Scientist: What surface does this 94-residue minibinder cover?

Colleague: A patch of strands and loops, rich in aromatic side chains, on the FKBP-type PPIase domain of trigger factor from Limosilactobacillus fermentum. The structures and binding effects we discuss are all computed, not measured.

Scientist: Here is the target: GDTVVIDYEGSVDGEKFDGGSADNYSLVLGSGSFIPGFEDQLVGHKAGEDVDVNVTFPEDYHAKDLAGKDALFKVKIHEVKEKQLP

And the starting binder, our first parent sequence: SRRFVRAVERALTRAVQRGDLRAFRELISFVGRRRVPVSDGTMRQVFADVARLGPERFVRVLSREEKRFLRRKLPVASALLSPSRVERLFRLLQ

Co-folded model of the target and the binder:
Amino acid sequence: GDTVVIDYEGSVDGEKFDGGSADNYSLVLGSGSFIPGFEDQLVGHKAGEDVDVNVTFPEDYHAKDLAGKDALFKVKIHEVKEKQLP
Amino acid sequence: SRRFVRAVERALTRAVQRGDLRAFRELISFVGRRRVPVSDGTMRQVFADVARLGPERFVRVLSREEKRFLRRKLPVASALLSPSRVERLFRLLQ
């Protein structure tokens, strides 16, 4: 899939958490790199868009303070890059 | 300096994305020994790309000390990463 370059800021119960934000992160959509449901909500959006991504952390998530919790990520899409690999 | 750190970060992410195992190992060793303050976001990018591209080959070239460095970084950098990817990395970095 396409690579998006994004800023994101995540919160759980309205509270920002460590590791929940990044600037200029390159994410390959459809790669399975992020928790389920995150990448899907970015498909079809364009550079310059702000997108609210709502996900639930899996119950077996390694960070116990996040496991099973609903999170809101405010995402800004800077770039959408065409897939580069065969 | 901030410029220097950013150059190291770019080199590290590029090495992983290109599959350049020698450069990857050298940069991990350098970052660990010199305590270069690579951001958590950069480490998250590195772990995500390593896991996507085949983590076994990247981990195989690392020394015990380099694996220990990454093992310490993984919990801090792994927020948002897929649990199965993080679990596999933990196993390999033992």
């Amino acid at each position: 899939g396409d690579t998006v370059v994004i800023d994101y800021e995540g919160s759980v119960d309205g509270e920002k958490f460590d590791g929940g934000s990044a600037d200029n992160y390159s994410l390959v959509l459809g790669s399975g790199s992020f928790i389920p449901g995150f990448e899907d909500q970015l498909v079809g959006h364009k550079a310059g868009e702000d997108v609210d991504v709502n996900v639930t952390f899996p119950e077996d998530y390694h960070a116990k303070d996040l496991a099973g919790k609903d999170a809101l990520f405010k995402v800004k899409i800077h770039e959408v890059k065409e897939k580069q690999l065969p | 300096s901030r410029r220097f750190v950013r150059a190291v970060e770019r080199a590290l992410t590029r090495a992983v994305q290109r599959g350049d195992l020698r450069a990857f190992r050298e940069l991990i060793s350098f970052v660990g020994r010199r305590r270069v303050p690579v951001s958590d976001g950069t480490m998250r990018q590195v772990f995500a790309d390593v896991a996507r591209l085949g983590p076994e080959r990247f981990v195989r070239v690392l020394s015990r000390e380099e694996k220990r460095f990454l093992r310490r970084k993984l919990p801090v950098a792994s927020a948002l990463l897929s649990p199965s990817r993080v679990e596999r990395l933990f196993r390999l970095l033992q």

Does S to Y at position 78, with R to N at position 85, improve recognition of the target?

Colleague: No, predicted recognition worsens sharply. Binder S78 hydrogen-bonds to target Y61 and H62, and binder R85 to the backbone of target S31. Tyrosine may be too bulky for the serine's place, but the mutant has no reliable modelled placement, and either mutation could be responsible.

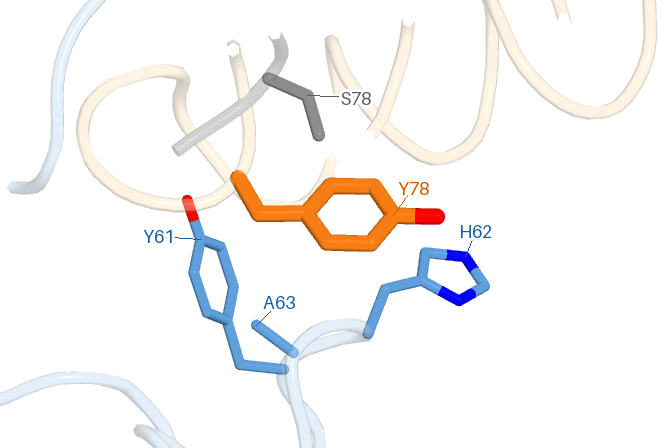
S to Y at position 78, with the old side chain gray, the new one orange, and target Y61, H62 and A63 blue. Throughout, dashed lines are the polar contacts of just the one model drawn; the text follows the consensus of the predictions, so the two can differ.

Scientist: Would S to K at position 39, plus S to H at position 82, hurt how this binder sticks?

Colleague: No, it's predicted to help, actually, and both enter the parent sequence. In a binder loop, H82 keeps serine's backbone hydrogen bond with target S33 and adds packing against target P36, a plausible partner for its ring. Binder R52 also gains contact with target S31. Position 39 makes no lasting contact before or after, though this step cannot separate the two mutations.

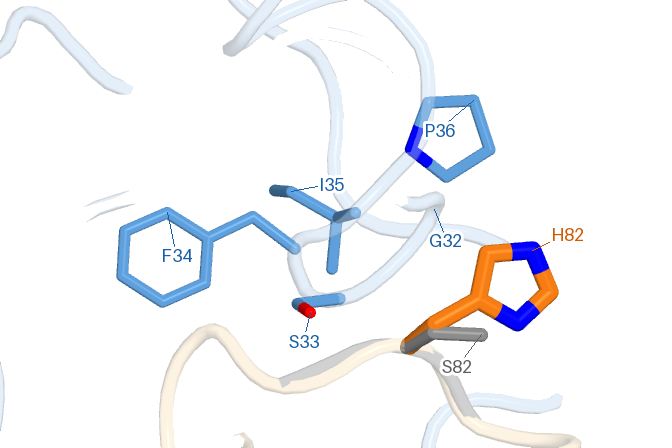
S to H at position 82, beside target S33, F34, I35 and P36.

Scientist: Would ordering S to G at position 78, with P to E at position 83, give me a better binder than I have now?

Colleague: No, a worse one, by prediction. Binder G78 keeps the backbone bond to target Y61 but loses those to H62. Binder E83 gives up proline's contact with target P58 while gaining packing and hydrogen bonds with target H62. Adding glycine and removing proline may both loosen this stretch, outweighing the new bonds.

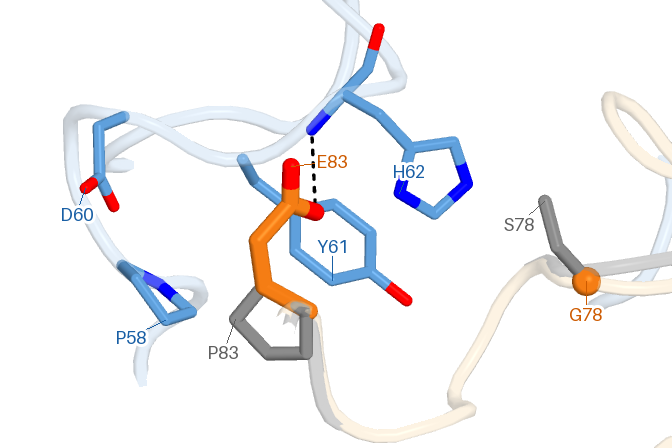
P to E at position 83 and S to G at position 78, with target P58, D60, Y61 and H62.

Scientist: What's the likely effect of R to K at position 52, with L to I at position 80?

Colleague: Likely a large loss in predicted binding. In binder helix 3, R52 lies against target V28 and S31, whereas the shorter lysine holds no contact. Binder I80 stays among target Y8, F34, F38 and F73, but stops packing against I35. Binder Q45 also loses its hold on target S26, so the damage may be spread around.

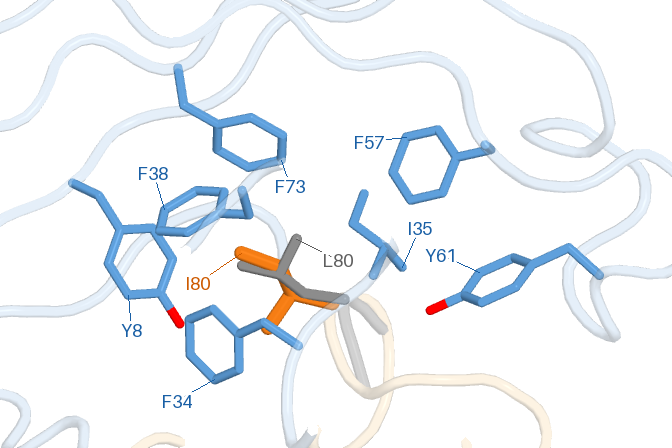
L to I at position 80, among target Y8, F34, I35, F38 and F73.

Scientist: Should Q to V at position 45, with L to W at position 81, be avoided?

Colleague: Yes, predicted binding drops steeply. Binder Q45 rests on target Y25 and S26 and bonds to the S26 backbone, while binder L81 touches target F34. Valine cannot make that side-chain bond and tryptophan may crowd the site, but the mutant complex is too uncertain to confirm either.

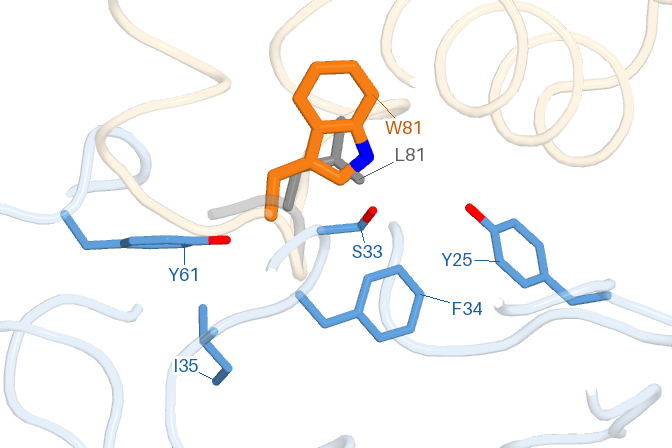
L to W at position 81, near target Y25, F34 and Y61.

Scientist: Suppose A to I at position 48 and L to I at position 81 were present. Would this become a poorer binder?

Colleague: Yes, a far poorer one is predicted, with no dependable docking arrangement. Binder A48 only grazes target Y25 and S33, perhaps leaving little room to grow. At position 81, branching nearer the backbone might spoil the fit against target F34.

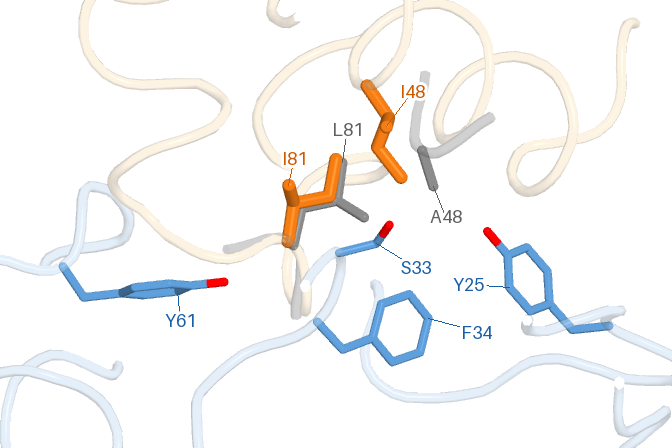
L to I at position 81 and A to I at position 48, with target Y25, S33, F34 and Y61.

Scientist: Does R to P at position 52, with R to M at position 85, improve recognition?

Colleague: No, computed recognition worsens greatly, and the binder cannot be placed with confidence. Both arginines contact target S31 in the parent sequence, and R52 also reaches target V28. Proline lacks a backbone amide hydrogen and may disrupt helix 3, though methionine's share is unknown.

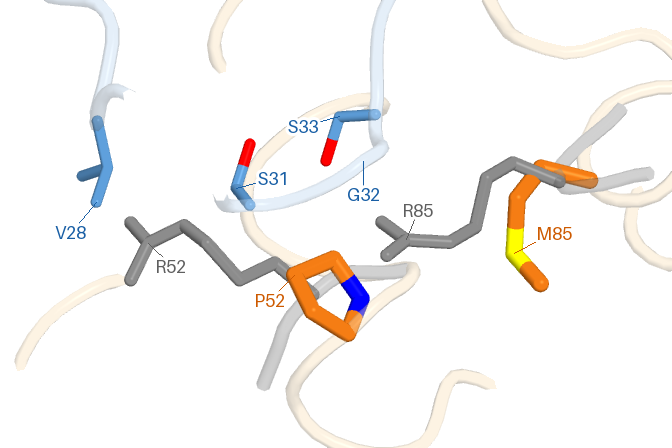
R to P at position 52 and R to M at position 85, near target V28, S31, G32 and S33.

Scientist: Would R to T at position 44, plus R to V at position 85, hurt binding?

Colleague: No, it's expected to help greatly, and both join the parent sequence. Binder T44 keeps packing against target Y25 but loses arginine's hydrogen bonds to target Y8 and G19. Binder V85 loses the bond to target S31 and merely brushes G32 and S33. Meanwhile, binder V76 meets target D18, and binder A79 bonds to target Y61. Perhaps shedding long, charged side chains lets the loop settle better.

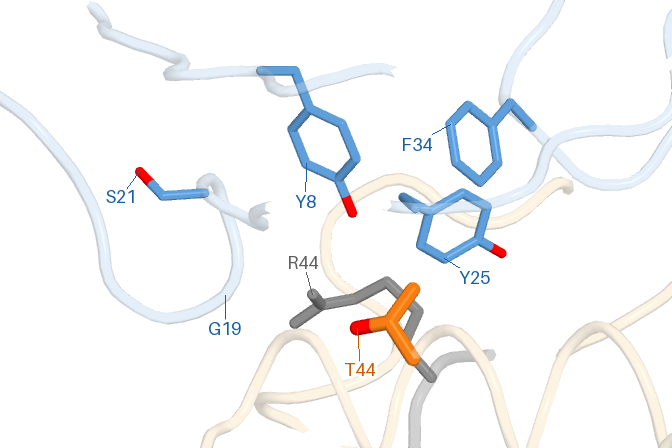
R to T at position 44, with target Y8, G19 and Y25.

Scientist: Would ordering F to R at position 90 give me a better binder?

Colleague: Yes, a better one is predicted, and it becomes the parent sequence. Neither residue at this helix 6 position stays in touch with the target, so the contacts don't explain the gain.

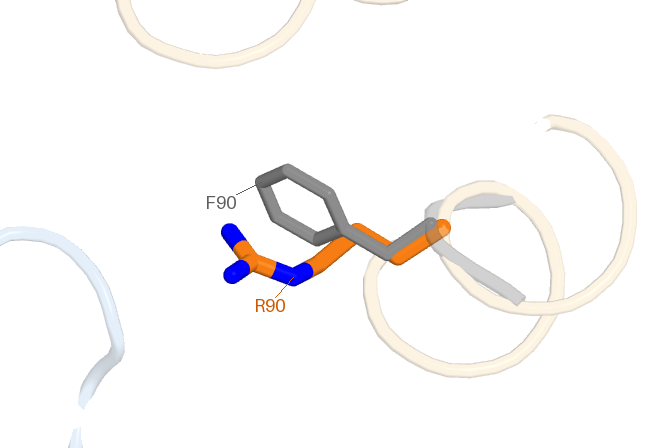
F to R at position 90, with no target residue near enough to draw.

Scientist: What's the likely effect of V to N at position 76, with V to N at position 85?

Colleague: Likely a loss in modelled binding. In helix 5, binder N76 trades packing against target D18 for a backbone bond with target G19. Binder N85 gains a bond to the backbone of target S33. These bonds may not repay the cost of stripping water from polar groups.

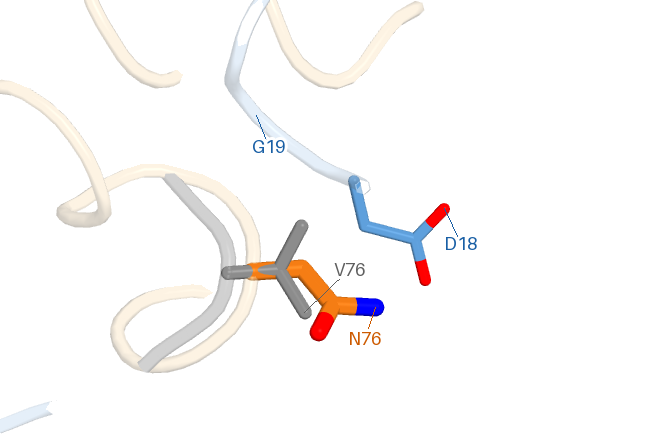
V to N at position 76, beside target D18 and G19.

Scientist: Should T to R at position 44, with H to L at position 82, be avoided?

Colleague: Yes, computed binding falls a long way. Binder R44 regains its bonds to target Y8 and G19, and binder L82 packs along target S33 through P36. However, binder K39 loses the salt bridge it now makes with target D23, and binder V76 and A79 part from target D18 and F17. That fits arginine hindering the binder's seating, although neither step at position 44 isolates it.

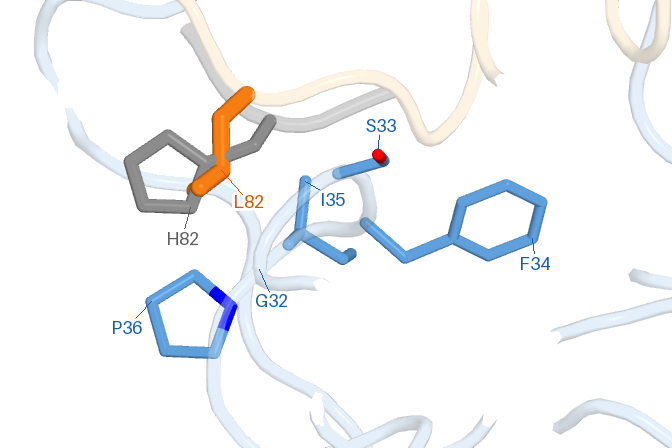
H to L at position 82, alongside target S33, F34, I35 and P36.

Scientist: Suppose D to Q at position 40 and A to Y at position 48 were present. Would the binder be poorer?

Colleague: Yes, much poorer in the prediction. Both helix 3 residues originally just skim the target. Binder Q40 now reaches target D18 and G19, while binder Y48 presses against target Y25, L27, S33 and F34 and bonds to V28 and S31. Binder A79 loses target F17. As with isoleucine, extra bulk at position 48 may disturb the wider fit.

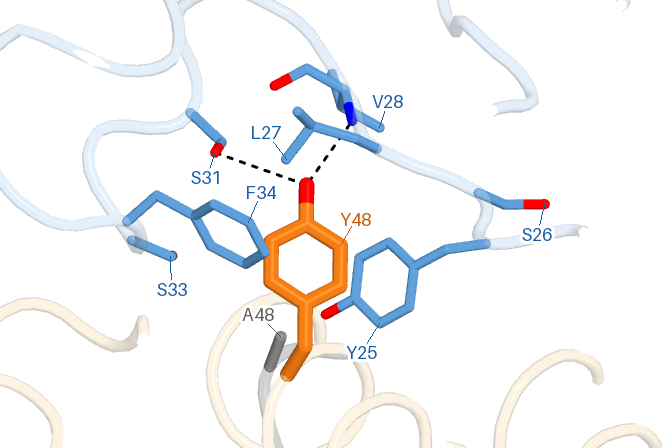
A to Y at position 48, with target Y25, L27, V28, S31, S33 and F34.

Scientist: Does L to T at position 81, with P to A at position 83, improve recognition?

Colleague: No, predicted recognition is far worse. Binder T81 keeps the backbone bond to target Y61 but loses leucine's packing against target F34. Binder A83 hardly reaches target Y61, where proline sits snugly. The smaller side chains probably leave these aromatic rings poorly covered.

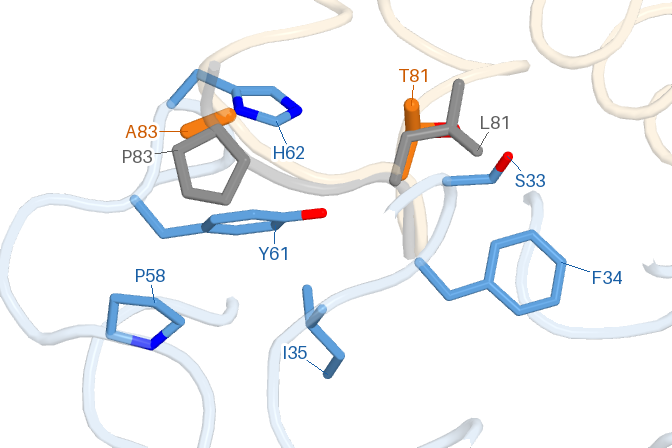
L to T at position 81 and P to A at position 83, near target F34, Y61 and H62.

Scientist: Would Q to A at position 45, plus P to Y at position 83, hurt how it sticks?

Colleague: Yes, it's predicted to hurt badly. Binder A45 still touches target Y25 but loses both packing and hydrogen bonding with S26. Binder Y83 leaves target Y61 and only grazes H62, and binder T44 loses target Y25. Either mutation could be costly.

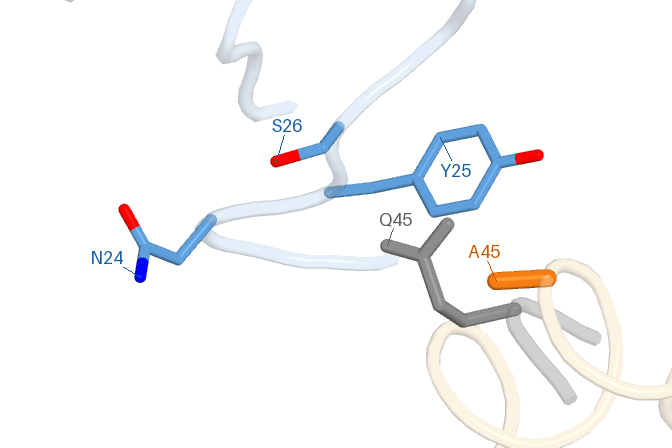
Q to A at position 45, beside target N24, Y25 and S26.

Scientist: Would ordering Q to R at position 45, with L to F at position 81, give me a better binder?

Colleague: No, a much worse one is expected. Binder R45 bonds to the target backbone at N24 instead of S26, while binder F81 keeps leucine's partners, target F34 and Y61. Contacts with target D23, V28 and F17 vanish elsewhere, suggesting that the larger side chains shift the binder.

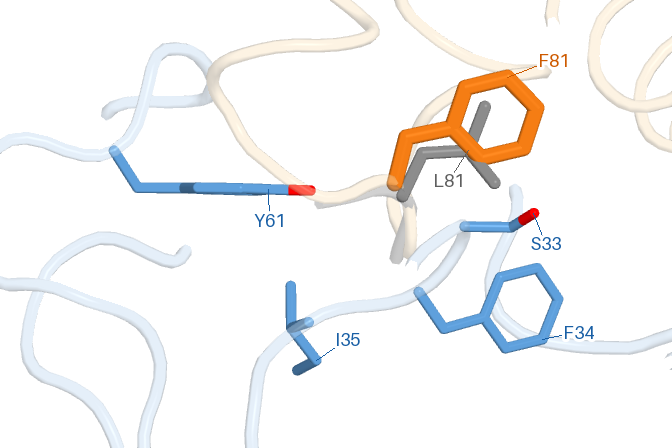
L to F at position 81, with target S33, F34, I35 and Y61.

Scientist: What's the likely effect of M to W at position 43, with L to I at position 80?

Colleague: Likely no real change in predicted binding, so the parent sequence stays. Position 43 has no persistent target contact either way. Binder I80 keeps the packing against target Y8, F34 and F73 and the backbone bond with I35, and adds target F38. This hints that lysine at position 52 drives the earlier loss, though the parent sequence differs.

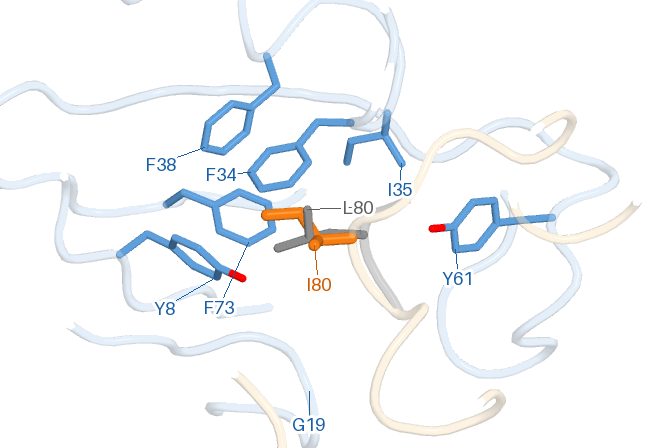
L to I at position 80, surrounded by target Y8, F34, I35, F38 and F73.

Scientist: Which design comes out best overall?

Colleague: The one carrying K39, T44, H82, V85 and R90, predicted to bind far better than the start, with a confidently modelled interface: SRRFVRAVERALTRAVQRGDLRAFRELISFVGRRRVPVKDGTMTQVFADVARLGPERFVRVLSREEKRFLRRKLPVASALLHPSVVERLRRLLQ

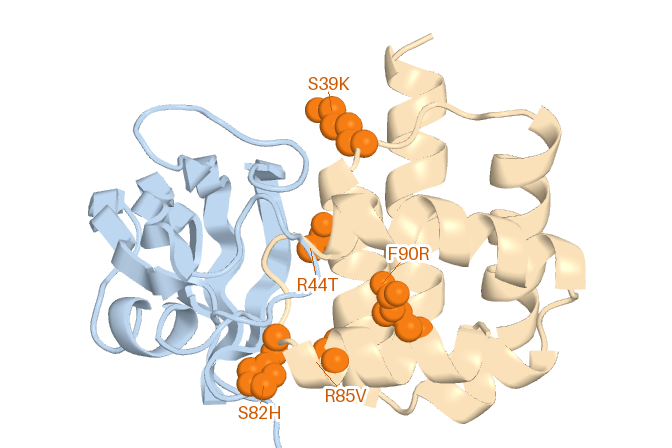
The final complex, with the target pale blue, the binder pale orange, and side chains that differ from the start as orange spheres.

Scientist: So what does this target want from a binder?

Colleague: The predictions favor a loop that hydrogen-bonds through its backbone to target S33, I35 and Y61, and puts leucine, or perhaps isoleucine, at position 80 into the aromatic pocket. Around it, they favor binder L81 against target F34, H82 against target P36, P83 against target Y61, and a small, polar S78 bonding to target H62. Binder V76 and A79 add compact nonpolar contacts along target F17 to G19.

In binder helix 3, they favor a short T44 on target Y25, Q45 bonding to target S26, a small A48, and a long R52 reaching target V28. Binder K39 pairs with target D23, while V85 and R90 are preferred despite little or no contact.

Most mutations come in pairs, so individual blame is tentative. Still, the predictions argue against bulk at positions 48 and 78, arginine at 44, replacing binder Q45, R52, L81 or P83, and adding hydrogen bonds at the expense of the existing fit.